Nanobody variants against a Campylobacterales toxin

Target, a Campylobacterales toxin or one domain of it: MEFVYDKKKNQILFEQRGLTFEQAIEIIAEEGVLLDFQHPNTEEYPNQKIMVISIDHYPHCIPYVMDGEKFILKTIFKDRRFKYLLEETDED

Starting nanobody (VHH): EVKLVESGGGLVQPGGSLRLSCAASGSTELFLILGWYRQTPGKQRDLVADILVAGVARYGDSVKGRFTISRDNTKNTVYLQMNSLKPEDTAVYYCYGDLFPGPEYWGQGTQVTVSS

The two are predicted to dock like this:
Amino acid sequence: MEFVYDKKKNQILFEQRGLTFEQAIEIIAEEGVLLDFQHPNTEEYPNQKIMVISIDHYPHCIPYVMDGEKFILKTIFKDRRFKYLLEETDED
Amino acid sequence: EVKLVESGGGLVQPGGSLRLSCAASGSTELFLILGWYRQTPGKQRDLVADILVAGVARYGDSVKGRFTISRDNTKNTVYLQMNSLKPEDTAVYYCYGDLFPGPEYWGQGTQVTVSS
């Protein structure tokens, strides 16, 4: 997998949220993603997908677009609606 | 105008089945979450089941194994198959939808009554 991101955005993420794309990439490589799905608003975001990962035992969304084989990462934000993906589960 | 419209409620005997449907209209985007809550008089709404746009479902403990939630993203519609119904399942069932990033929407509710 090849990941690409804007270095200025990465700096802003660190200053404002304590997060970096490098951290997220490492987690993806070592632990995988909890979900990967098409952005539900396909009219406004027809090419954007969202990965969900666990950072410090809390779900984070990573919107991204594909450029060939490259994953272009847009941002990282917490989203509590995915917390149940980190719990012990016995359903489907 | 975005609306959630429930159907399929009614009266059924213990051990019976019902299928609830909730159609989302007025939205050009899919709901991130569609689902069902239920409420008895004097109590708060409790999660029955919900399902993500990606198809991942969760269930309340009291309905696991008896209820099945599903969604049809081509119709932006959610279904709840309720089997082995018990008197304790008697409640008003509300459809719930949450857009990405929001807002959330609620239906008007449909009564389910399980009684001999």

The site includes the target's strand residues F37 and I50, loop residues H39, P40, N41, F77, R81 and F82, and helical Y84. In the binder's CDR1, E29 and L30 meet target N41 and P40, while L32 and I33 lie against target R81. CDR2 covers target F37, F82 and Y84. CDR3 forms a salt bridge from D98 to target R81 and sets F100 among target H39, P40, I50 and F77.

Numbering is sequential along each chain and follows no antibody scheme, and all substitutions are in the binder. Every structure and binding outcome here is computed, not measured.

1. A54L/R58Y is predicted to weaken binding relative to the starting design. Binder A54 originally rests on target F37, and binder R58 on target Y84. The variant cannot be placed reliably, so its contacts are unknown. Leucine may crowd a space suited to alanine, or tyrosine may fit less well than flexible arginine.

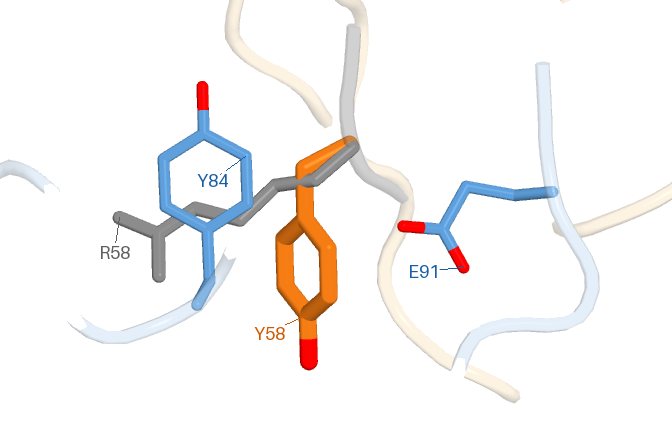
R58Y near target Y84 and E91, overlaid on the earlier pose, with the old side chain gray, the new one orange and target residues blue. In every panel, a dashed line is a polar contact in that particular model; the text goes by what most predictions agree on, which may be fewer bonds.

2. With A54L/A57M, predicted affinity is lower than for the starting design. Binder A57 has no consistent target contact, and the variant's placement is uncertain. Both variants so far share A54L, which suggests crowding at target F37, although neither isolates it.

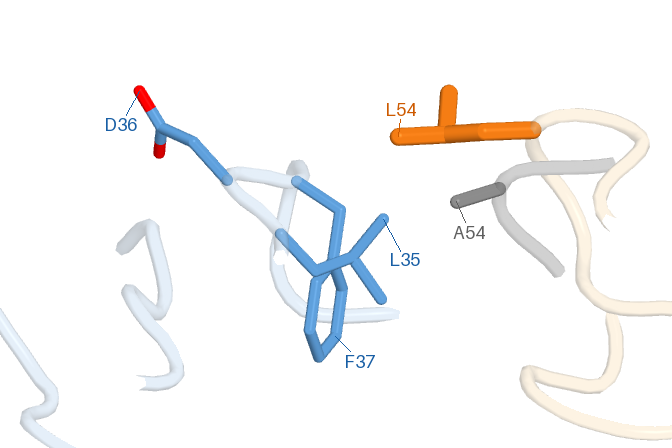
A54L beside target L35, D36 and F37.

3. L99F is predicted to improve binding and becomes the best design so far. Either residue hydrogen-bonds to target R81 through the backbone, and the new ring finds no target contact. Binder E29 gains a hydrogen bond to target N41, so the benefit may be indirect, perhaps through how the loops sit.

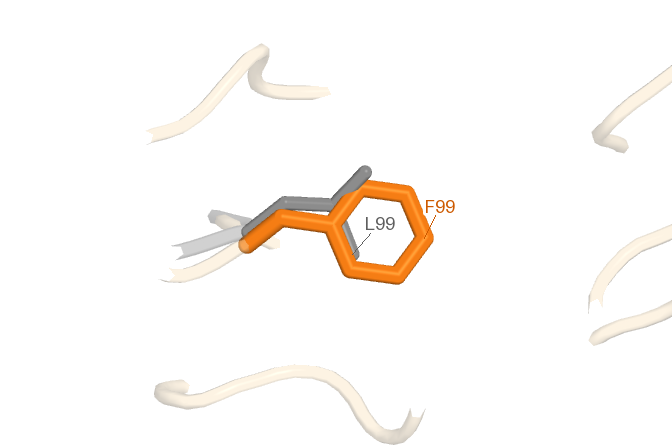
L99F, with no target residue near enough to draw.

4. On adding L30P/P101S, the modelled interaction gets much stronger, and both substitutions are carried forward. Proline has no amide hydrogen to donate, and binder P30 loses the backbone hydrogen bond with target P40, now only grazing it. Binder S101 gives up a faint contact with target R81, while neighbouring F100 gains a backbone hydrogen bond to that arginine. Removing the CDR3 proline may free the loop to make this bond, but the two substitutions' contributions cannot be separated.

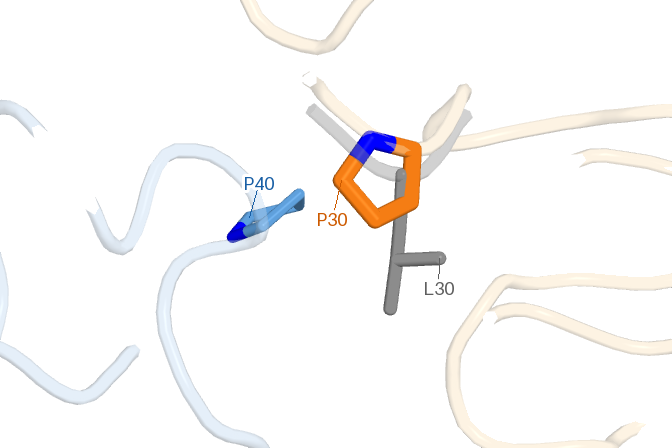
L30P beside target P40.

5. L32Q/F100N is predicted to impair binding severely. In the best design so far, L32 lies against target F37, R81 and F82, and F100 against target F37, H39, P40, I50 and F77. No dependable pose emerges for the variant. Polar amides are probably poor replacements for hydrophobic side chains on this largely nonpolar surface.

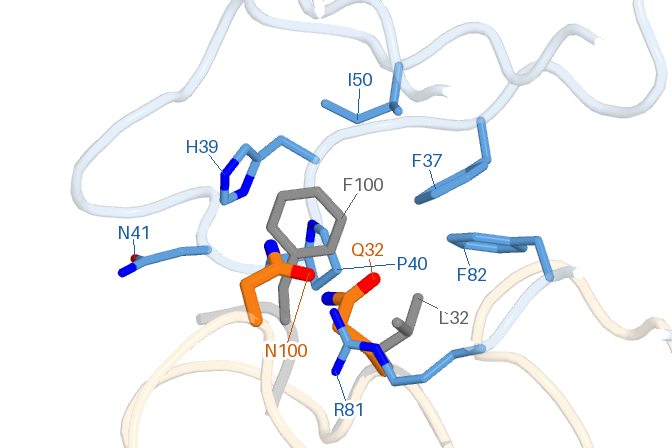
L32Q/F100N overlaid on the earlier pose, among target F37, H39, P40, I50, R81 and F82.

6. For E29I/R58K, predicted affinity is much lower. Binder position 29 still touches target N41, and position 58 still touches target Y84, so the contacts do not explain the drop. Chemically, isoleucine gives up side-chain hydrogen bonding, and lysine lacks the flat guanidinium group that can lie along an aromatic ring.

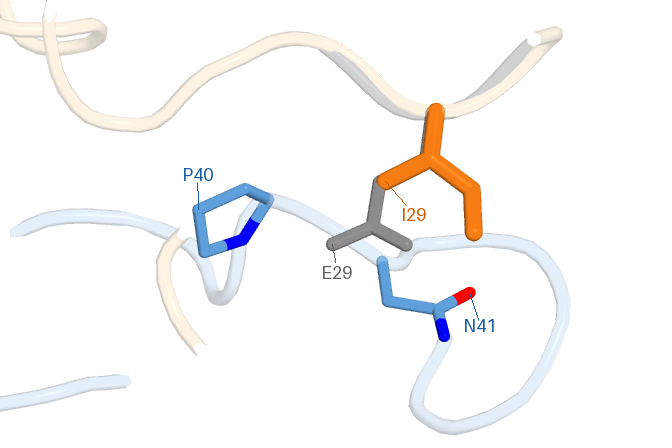
E29I near target P40 and N41.

7. E29S/I33Y is predicted to be very harmful. Binder E29 and I33 previously rest on target N41 and R81 respectively, and the new arrangement is unresolved. Serine may be too short to reach its partner, or tyrosine too large for the space beside the arginine.

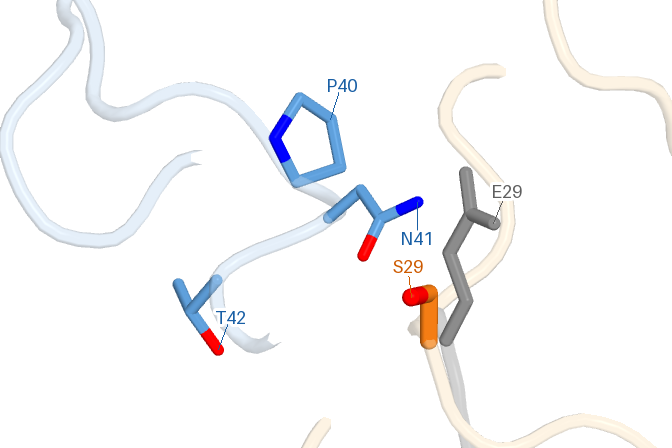
E29S superimposed on the earlier pose, with target P40, N41 and T42.

8. The modelled interaction gets weaker with F99R. The backbone hydrogen bond to target R81 persists and binder E29 adds contact with target P40, neither of which accounts for the loss. Leucine, phenylalanine and arginine all make that bond, so phenylalanine's advantage may lie in shaping the binder's own loop.

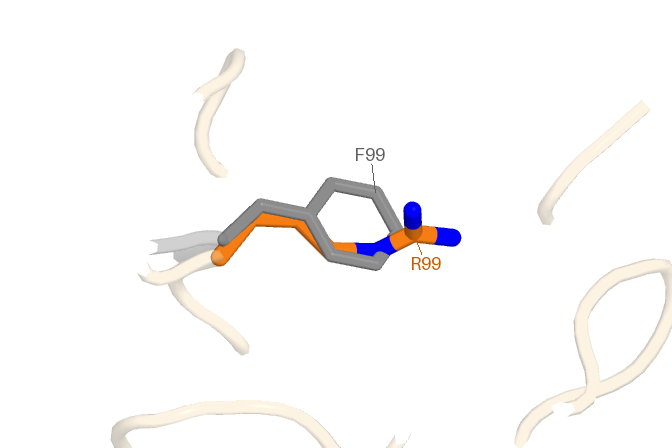
F99R, with no target residue within drawing range.

9. D98E/P103A leaves predicted affinity about the same and is not carried forward. The longer glutamate keeps the salt bridge to target R81, and neither residue at binder position 103 steadily contacts the target. Binder E29 picks up contact with target P40. Either acid appears able to pair with the arginine.

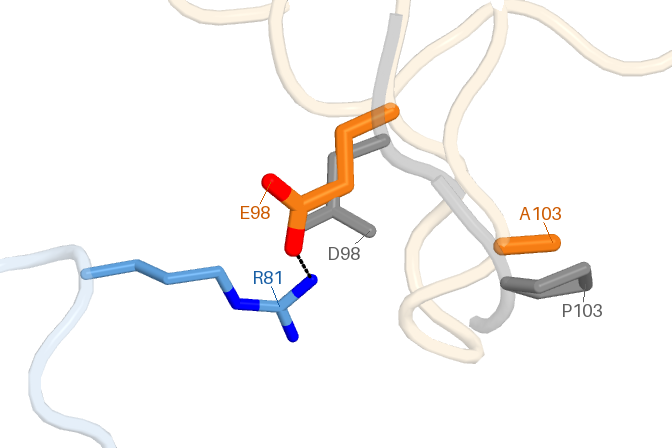
D98E/P103A with target R81.

10. L32W/L52F is predicted to weaken binding greatly. Between them, the two leucines cover target F37, R81, F82 and Y84, and the variant has no trustworthy placement. Both leucines touch target F82, so enlarging them together may overfill that part of the interface.

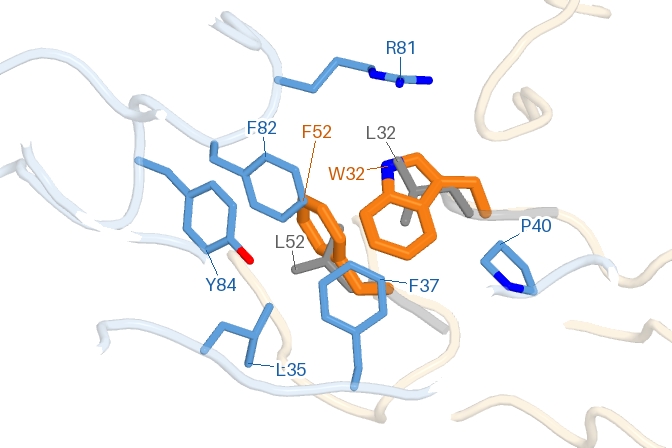
L32W/L52F among target L35, F37, P40, R81, F82 and Y84.

11. With I33F, predicted affinity is far lower. Isoleucine lies against target R81, whereas phenylalanine contacts target F82 and Y84 instead. This single substitution suggests that new aromatic contacts do not make up for a good fit against the arginine that CDR3 also holds.

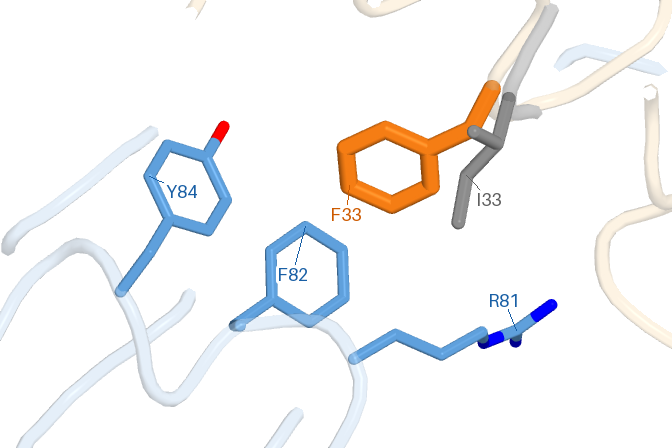
I33F beside target R81, F82 and Y84.

12. I33V/R58Y makes the modelled interaction much weaker. The original side chains meet target R81 and Y84 respectively, but the variant's contacts cannot be assigned with confidence. Valine may leave a gap beside the arginine. R58Y has now appeared in two unfavorable pairs, so it may also contribute.

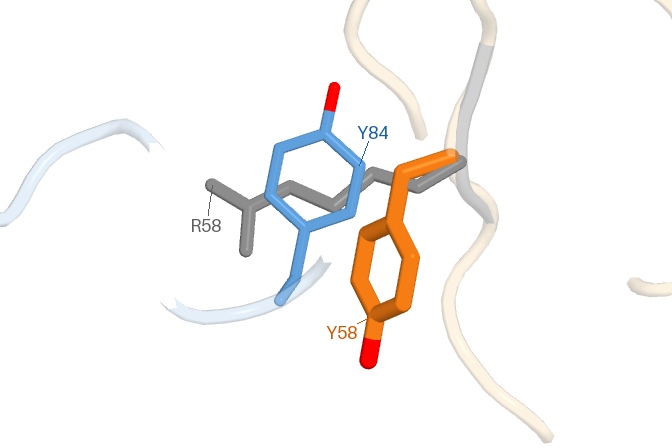
R58Y overlaid on the earlier pose, beside target Y84.

13. P30S/L52F is predicted to impair binding. Serine restores the backbone hydrogen bond and packing with target P40. Binder F52 keeps target F82 and Y84 and also reaches R81, while binder F100 gains contact with target F82. The added contacts do not explain the loss, though the larger ring at position 52 may disturb the fit around target R81.

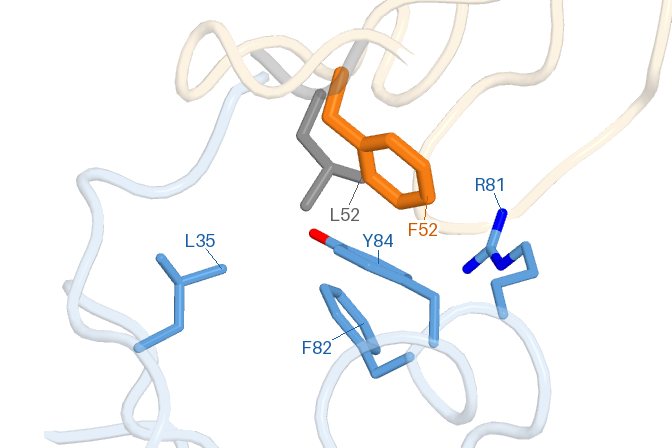
L52F with target L35, R81, F82 and Y84.

14. Predicted affinity is much lower with F100H. Phenylalanine sits among target F37, H39, P40, I50 and F77, with its backbone bonded to target R81, while the histidine variant finds no reliable pose. A smaller, more polar ring seems inadequate here, in keeping with the variant containing F100N.

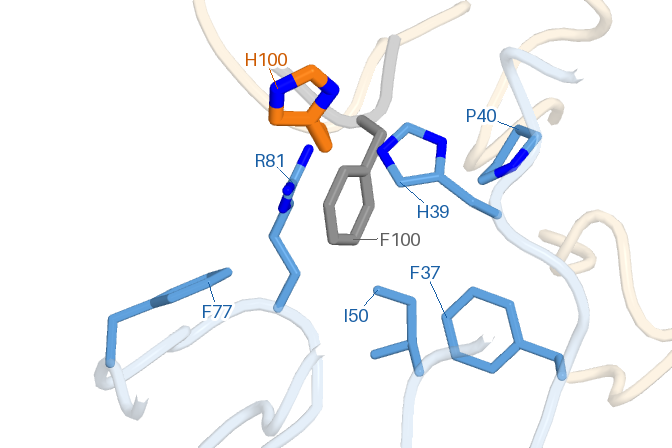
F100H superimposed on the earlier pose, among target F37, H39, P40, I50, F77 and R81.

15. P30K/D98E is predicted to strengthen binding, and both substitutions enter the best design so far. Lysine regains the backbone hydrogen bond and packing with target P40, and glutamate maintains the salt bridge to target R81. D98E belonged to a neutral pair earlier, which points toward P30K without isolating it. Serine restored the same bond in variant 13, so that bond does not guarantee a gain.

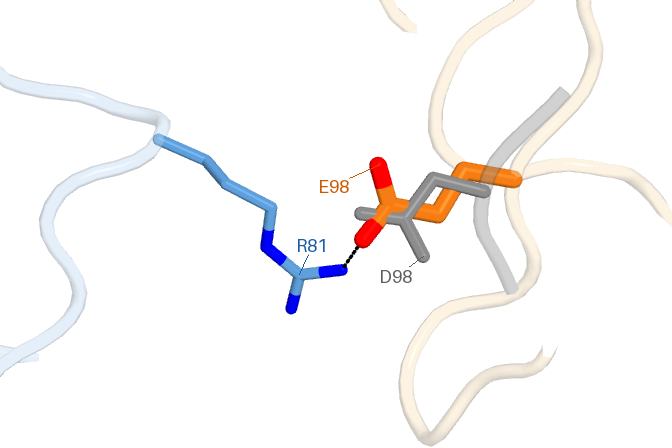
D98E beside target R81.

16. R58K is predicted to be harmful. Both side chains rest on target Y84, so the contacts offer no explanation. Because the charge is conserved, arginine's reach or flat end probably matters, which also fits the losses in the pairs containing R58K or R58Y.

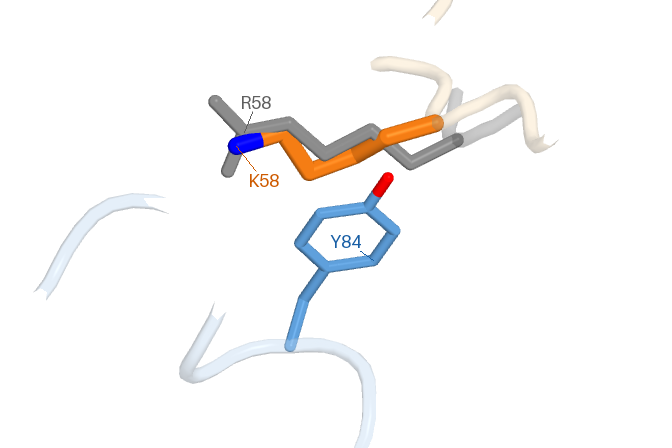
R58K beside target Y84.

17. With L52W, the modelled interaction gets far weaker. Tryptophan retains target F82 and Y84, hydrogen-bonds to the latter and reaches target R81. Binder F100 gains contact with target F82, but binder I33 loses its contact with target R81. As with L52F, a bulky ring may intrude on the packing around the arginine.

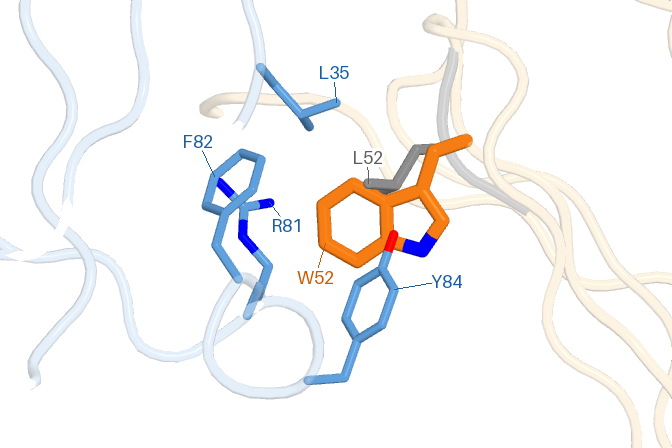
L52W among target L35, R81, F82 and Y84.

The best design overall is variant 15: EVKLVESGGGLVQPGGSLRLSCAASGSTEKFLILGWYRQTPGKQRDLVADILVAGVARYGDSVKGRFTISRDNTKNTVYLQMNSLKPEDTAVYYCYGEFFSGPEYWGQGTQVTVSS

It differs from the start by L30K/D98E/L99F/P101S. Its predicted affinity is much higher, and its interface is modelled with confidence.

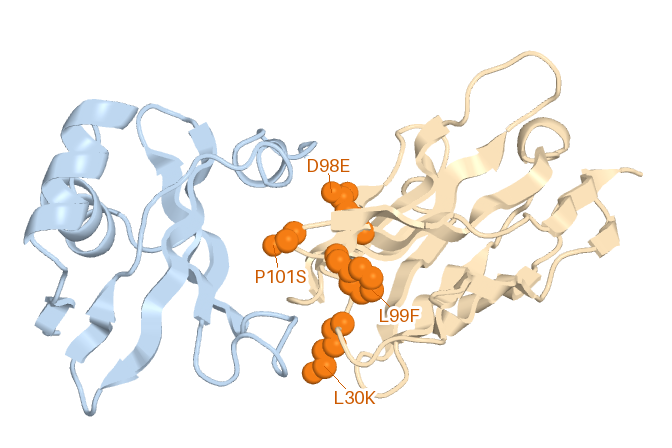
The final complex, with the target pale blue, the binder pale orange and side chains that differ from the start as orange spheres.

The predictions favor a binder that surrounds target R81, with an acid at position 98, backbone hydrogen bonds from 99 and 100, and aliphatic packing from L32 and I33. They favor phenylalanine at 100 for the patch formed by target H39, P40, I50 and F77, and also at 99, where the benefit appears indirect. Binder L52 suits target F82 and Y84, and arginine is preferred at 58 against that tyrosine. The evidence for small A54 by target F37, E29 by target N41, K30 by target P40 and serine at 101 comes only from paired substitutions and is less certain.

The predictions argue against polar replacements at binder position 100, aromatic bulk at 33 or 52, arginine at 99 and lysine at 58. On this target, preserving the fit around R81 appears to count for more than adding contacts.